# Shaping a minibinder for a Halioglobus DUF4440 protein

A histidine, its ring able both to form hydrogen bonds and to lie against nonpolar groups, sits among the strands that form this binding site. The target was a DUF4440 domain-containing protein from Halioglobus sp., possibly just one domain of it, and the binder was a 71-residue miniprotein.

Target: MDQSHHKVLESQERELVSPDSRKNRSRIAELLADNFEEYGSSGKVFRKSDVLASLGSSVNYSLTDFSFRDIAKGITLVKYRSQTEGQVALRSSIWVQSEGNWRLLHHQATVVPHAT

Starting binder: MSEEILYEIERERHKRTLRSIFRALSRYQPSGYGSILEIADELTPDELEELIEYFREQLELLEEFEEEENQ

This is the structural model for those sequences.
Amino acid sequence: MDQSHHKVLESQERELVSPDSRKNRSRIAELLADNFEEYGSSGKVFRKSDVLASLGSSVNYSLTDFSFRDIAKGITLVKYRSQTEGQVALRSSIWVQSEGNWRLLHHQATVVPHAT
Amino acid sequence: MSEEILYEIERERHKRTLRSIFRALSRYQPSGYGSILEIADELTPDELEELIEYFREQLELLEEFEEEENQ
């Protein structure tokens, strides 16, 4: 229909945080670029190995307000809002496509001050 | 000046802008941004402009939230 890869990317963002999907280490590894980096609000930098080491713990996220910007062929920015118990964060991701597969290259979470 | 030379000059200017934004961002989220710089090497000036806007928006957001935290 319209931007079918945008629906794929939204689905993959939800896979990365879903407790059920995180049980499949091999699939989560497929979704991450080898040089993936994530920047969190605490100043911690997470790499692919850190994500894979953390799959045993999960948090229930509500993800809303997805938007997409195709910045180059095979490079798409995804922005969205996440809600957990007591925390709202604005999130953005850079996805890159290789051999037909989209892999997450970069993710940033910025906690909104004083939001519940 | 040839079109190819002007193109590369513009690309290099945009890459310098991006690195400057990353230096400012590292105050909040310390990292070398190496993975982003790798994809930037293959981008056109227009594509680099999109990437610059993305990170400039993130810097502005972090600066805005810092002000709110310090109220």

All structures, and the effect of every mutation, were computed predictions rather than measurements. The binder met the target through its second and third helices and the loop before them. Each trial mutated the current lead, initially the starting binder, and was compared with it.

## Trial 1: E47D

E47D shortened a glutamate in binder helix 3 that rested against target Ala72. With this mutation, predicted binding went down sharply, and it was discarded. Asp47 still touched Ala72, but binder Ser31 lost its hydrogen bond to target Tyr39. The local contacts did not explain so large a drop.

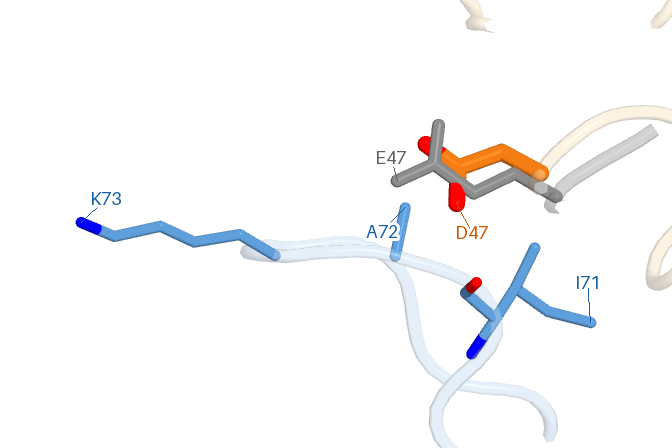
E47D beside target Ile71, Ala72 and Lys73, with the old side chain gray, the new one orange and target residues blue. Each close-up shows one of several predicted models, with close polar atoms joined by dashes; some don't hold up in repeat predictions, and the text doesn't count them.

## Trial 2: Q58H

Q58H replaced a helix 3 glutamine that only grazed target Lys79, Ser92, Gln108 and Thr110. The binder was predicted to bind about equally well, so the lead stood. His58 settled against Gln108, while binder Phe55 lost contact with target His106. The gain and loss may have cancelled.

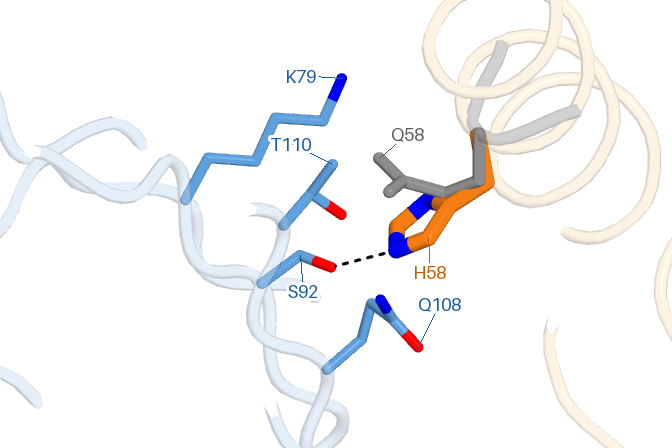
Q58H with target Lys79, Ser92, Gln108 and Thr110.

## Trial 3: L61E

L61E put an acid in place of a helix 3 leucine lying against target Leu90 and Thr110. The prediction was for much looser binding, and the mutation was dropped. Glu61 kept only Leu90, binder Phe65 left target Val111, and the binder's loop contacts shifted. A carboxylate probably paid to shed water beside a nonpolar partner.

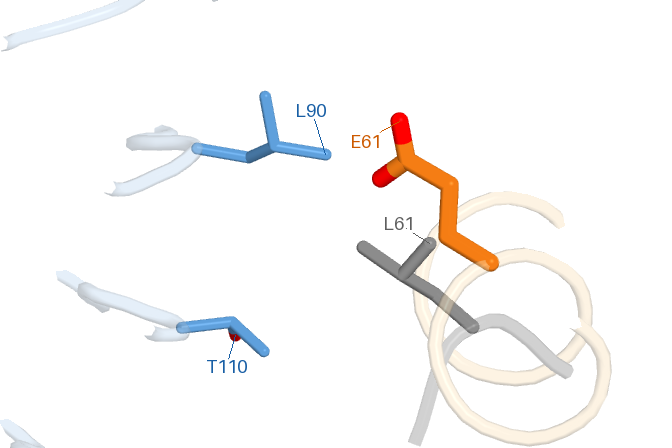
L61E with target Leu90 and Thr110.

## Trial 4: E50R

E50R reversed the charge of a helix 3 residue that formed a salt bridge with target Arg69 and touched Ile71. Predicted binding went up, making this the current lead. Arg50 stayed against Ile71 and hydrogen-bonded to its backbone, although the salt bridge went and binder Tyr54 left target Lys79. Arginine's long, hydrogen-donating side chain apparently suited this strand better than an acid did.

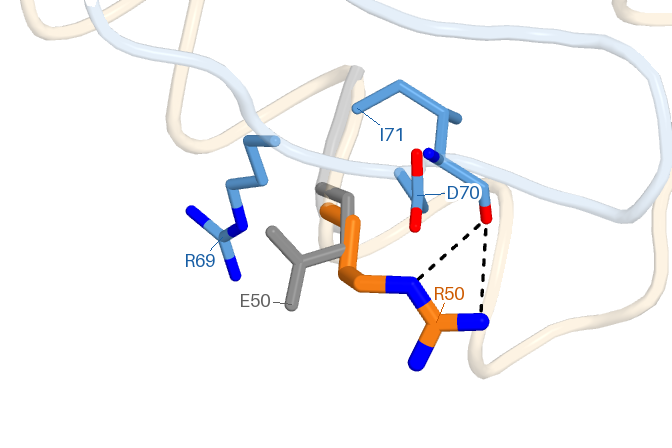
E50R with target Arg69, Asp70 and Ile71.

## Trial 5: S35M

S35M enlarged a helix 2 serine nestled against target Asn35 and Leu105. The binder was expected to bind far worse, and serine stayed. Met35 reached target Glu37, Leu105 and His106 but left Asn35. Binder Tyr33, Glu38 and Ile39 also lost their respective contacts with target His106, Asn35 and Ile75, suggesting that the extra bulk displaced its neighbors.

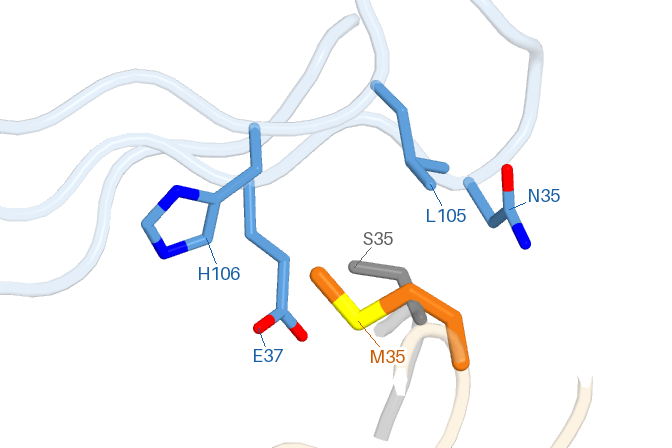
S35M with target Asn35, Glu37, Leu105 and His106.

## Trial 6: G34K

G34K added a side chain to a helix 2 glycine that just brushed target Glu37. The model predicted tighter binding, and Lys34 joined Arg50 in the current lead. Lysine also hardly touched Glu37, so contacts did not explain the gain. It may have steadied the helix or offered longer-range attraction to that acid.

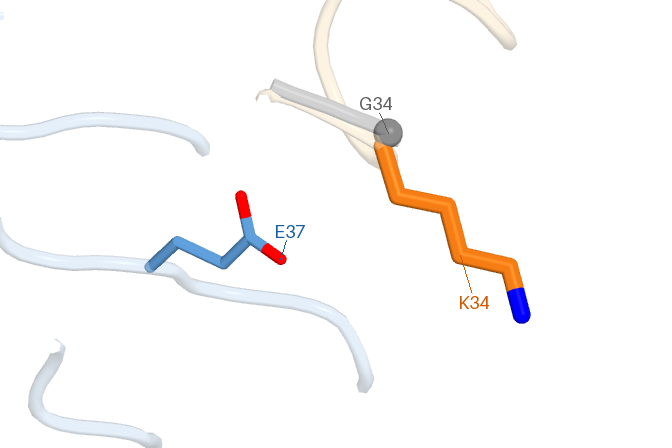
G34K near target Glu37.

## Trial 7: S35T

S35T added a methyl group to binder Ser35, which in the current lead touched target Asn35, Glu37 and Leu105. Predicted binding fell, and the mutation was not kept. Thr35 retained the same partners, leaving no obvious cause. Its branched side chain may have fitted the space or the helix less comfortably.

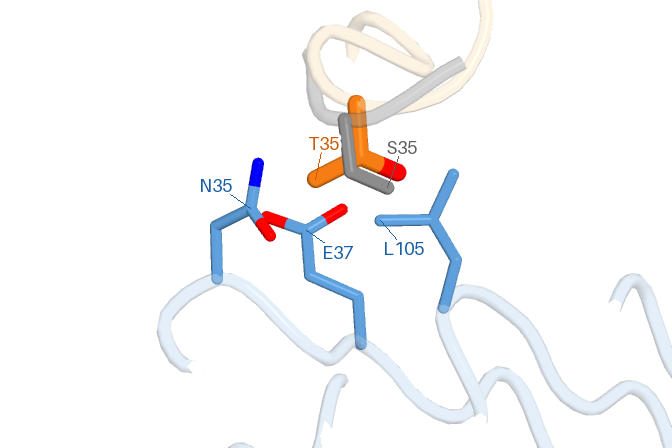
S35T with target Asn35, Glu37 and Leu105.

## Trial 8: I39Y

I39Y introduced an aromatic ring where a helix 2 isoleucine met target Ile75 and Leu105. The binder was predicted to bind much worse, so isoleucine remained. The tyrosine kept both partners and added target Val96, but hydrogen bonds from binder Tyr33's backbone to target Tyr39 and from binder Glu38 to target Asn35 disappeared. The ring probably overfilled this hydrophobic patch.

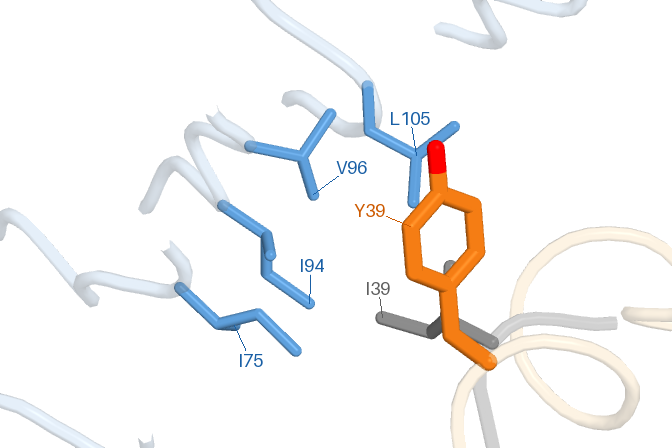
I39Y with target Ile75, Ile94, Val96 and Leu105.

## Trial 9: L61E

L61E was tried again, now alongside Lys34 and Arg50, with binder Leu61 still against target Leu90 and Thr110. Modelled binding was far looser, and the lead was unchanged. Glu61 formed a salt bridge with target Lys79, but binder Glu57 lost its own bridge to that lysine. Despite new contacts from binder Gln29 and Tyr54, swapping salt-bridge partners apparently could not repay the lost nonpolar packing.

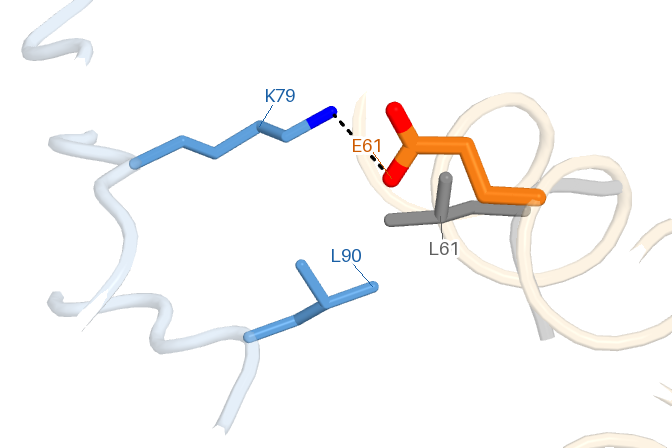
L61E with target Lys79 and Leu90, the old binder overlaid on the new pose.

## Trial 10: E38T

E38T removed a helix 2 glutamate that hydrogen-bonded to target Asn35. Predicted binding stayed roughly flat, and the lead kept glutamate. Thr38 scarcely reached Asn35, suggesting that this bond contributed little, perhaps because water could replace it.

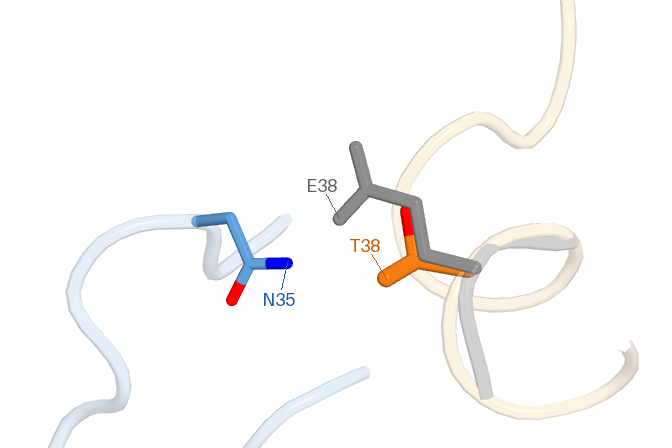
E38T near target Asn35.

## Trial 11: R50E

R50E restored the original glutamate where binder Arg50 lay against target Ile71 and bonded to its backbone. The binder was expected to bind far worse, so arginine stayed. Glu50 touched Ile71 and regained the salt bridge to target Arg69, but lacked the backbone bond. Both directions of the swap thus favored arginine, plausibly for that bond and its positive charge near target Asp70.

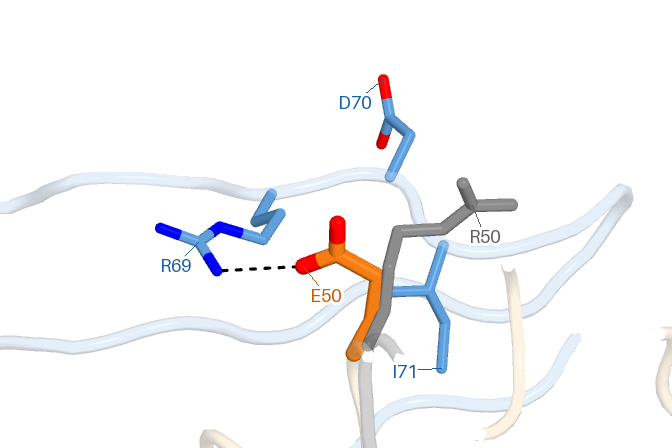
R50E with target Arg69, Asp70 and Ile71.

## Trial 12: E47Q

E47Q removed the charge but kept the length of binder Glu47, beside target Ala72. The prediction was for much looser binding, and the mutation was set aside. Gln47 touched both Ala72 and Ile71, so contacts again offered no explanation. Together with E47D, this implied that both charge and reach mattered, possibly for attraction to nearby target Lys73.

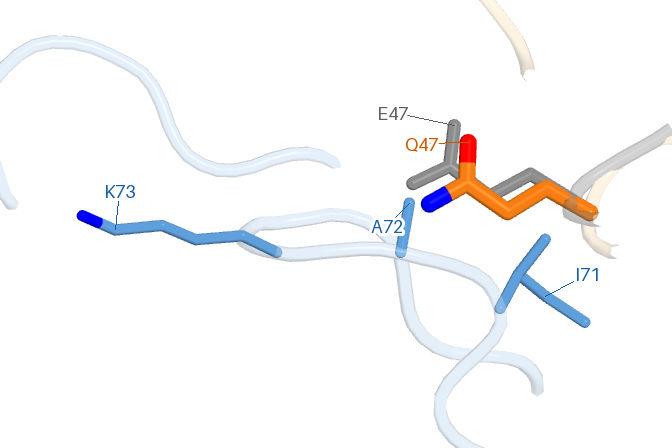
E47Q with target Ile71, Ala72 and Lys73.

## Trial 13: I36P

I36P placed proline in helix 2, where isoleucine lay against target Ile94 and His106. Predicted binding dropped steeply, and the lead stood. Pro36 kept both partners, but binder Tyr33, Ser35 and Ile39 lost contact with target His106, Asn35 and Ile75, respectively. Proline's different shape and constrained backbone probably altered how the helix sat.

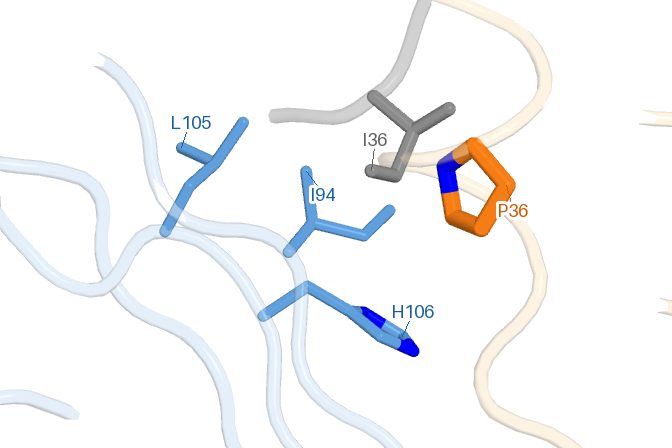
I36P with target Ile94, Leu105 and His106.

## Trial 14: S35A

S35A stripped the hydroxyl from binder Ser35, next to target Asn35, Glu37 and Leu105. The binder was predicted to bind worse, so serine was retained. Ala35 lost Glu37, and binder Tyr33 lost its backbone bond to target Tyr39, although binder Ser31 and Ile36 gained contacts. Smallness alone seemed insufficient, and the hydroxyl may have suited the polar neighbors.

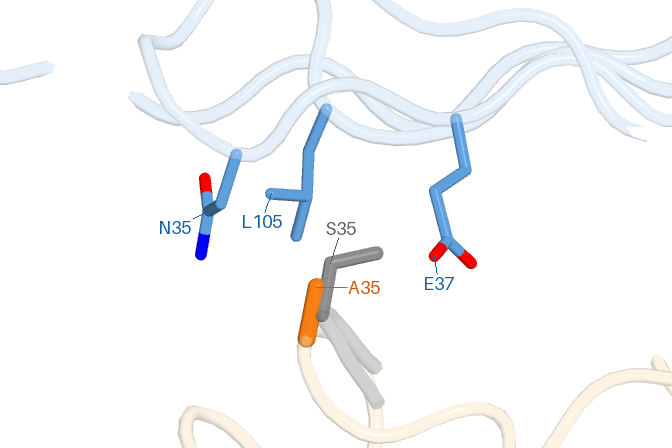
S35A with target Asn35, Glu37 and Leu105.

## Trial 15: E53Q

E53Q neutralized a helix 3 glutamate that formed a salt bridge with target Arg69. Modelled binding was much like the current lead's, and the mutation was not adopted. Gln53 made only glancing contact with Arg69. The bridge appeared dispensable, perhaps because binder Glu57 could also pair with that arginine.

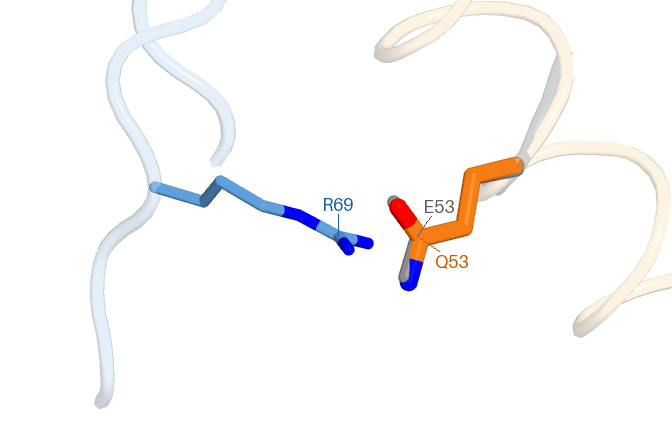
E53Q near target Arg69.

## Trial 16: S35L

S35L put a bulky hydrophobic residue where binder Ser35 met target Asn35, Glu37 and Leu105. Predicted binding went down heavily, and the lead was unchanged. Leu35 touched only Leu105, and binder Tyr33 came away from target Tyr39 and His106. As with methionine, a large side chain probably crowded the surrounding interface.

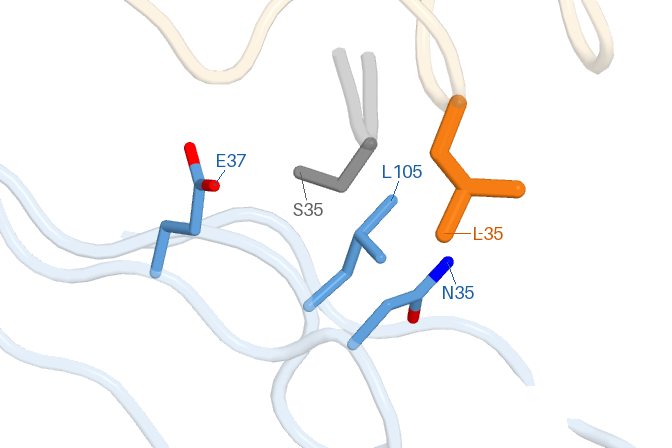
S35L with target Asn35, Glu37 and Leu105.

## Trial 17: I36Q

I36Q substituted a polar amide for binder Ile36, against target Ile94 and His106. The binder was expected to bind much worse, and isoleucine stayed. Gln36 kept both partners and even hydrogen-bonded to His106, but binder Tyr33 lost its hold on target Tyr39 and His106. Proline had also dislodged Tyr33 from His106, suggesting that isoleucine's nonpolar shape helped seat that ring.

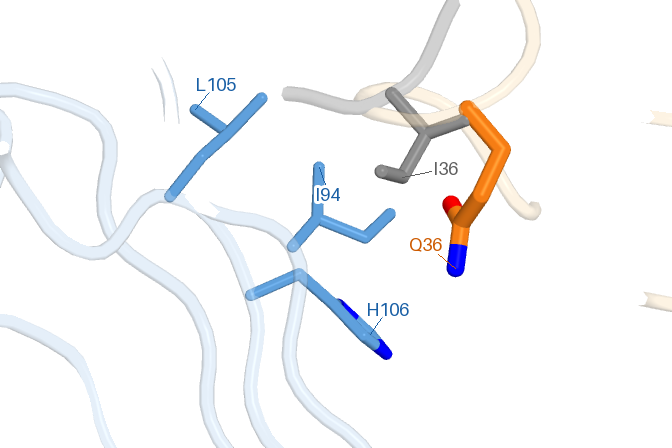
I36Q with target Ile94, Leu105 and His106.

## Trial 18: Q58H

Q58H was repeated with Lys34 and Arg50 present, where binder Gln58 lightly brushed target Ser92, Gln108 and Thr110. The prediction was for tighter binding, and this became the current lead. His58 both lay against Gln108 and hydrogen-bonded to it, while binder Leu61 left target Thr110. That bond, absent in trial 2, may explain the difference, and a neutral mutation can evidently become useful on another background.

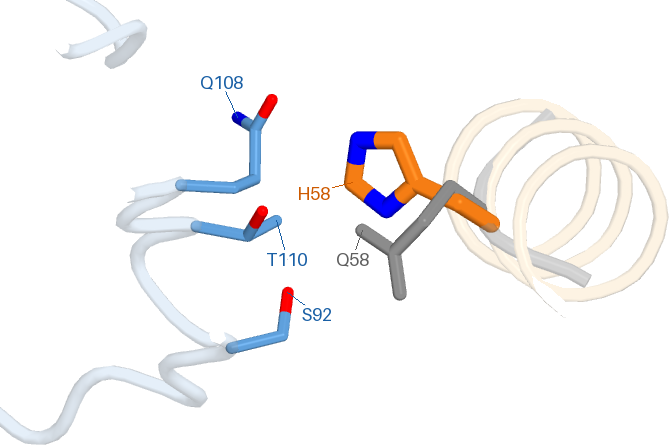
Q58H with target Ser92, Gln108 and Thr110.

## The final design

The best design combined G34K, E50R and Q58H. It was predicted to bind far better than the starting binder, with a confidently modelled interface.

Final binder: MSEEILYEIERERHKRTLRSIFRALSRYQPSGYKSILEIADELTPDELERLIEYFREHLELLEEFEEEENQ

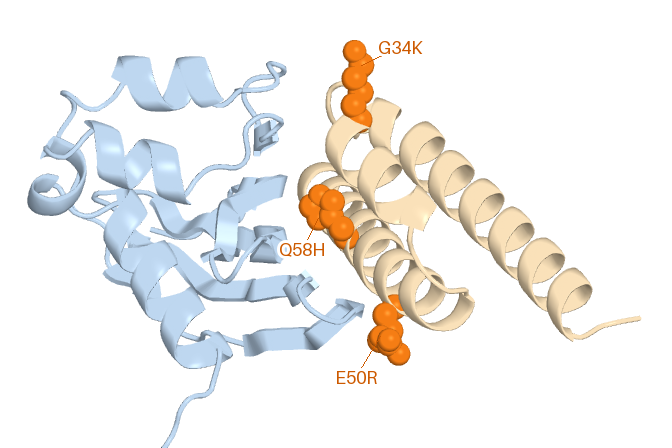
The final complex, with the target pale blue, the binder pale orange and side chains that differ from the start as orange spheres.

## What this target wants from a binder

Around helix 2, the predictions favored a close fit: small, polar serine at binder position 35, isoleucine at 36 against target His106, and isoleucine at 39 against target Ile75 and Leu105. Lysine was preferred to glycine at 34. Several of the largest predicted losses coincided with binder Tyr33 losing contact with target Tyr39 or His106.

Along helix 3, they favored glutamate at binder position 47, arginine at 50 to reach the backbone of target Ile71, and leucine at 61 against target Leu90. Histidine at 58, bonded to target Gln108, helped once Lys34 and Arg50 were present. Binder Tyr54, Phe55 and Phe65 supplied aromatic contacts across the site but were never varied, while positions 38 and 53 tolerated neutral polar replacements.

The predictions argued against bulk at binder positions 35 and 39, proline or glutamine at 36, shortening or neutralizing Glu47, and glutamate at 50 or 61. A new salt bridge or hydrogen bond was not enough when it came at the expense of the surrounding fit.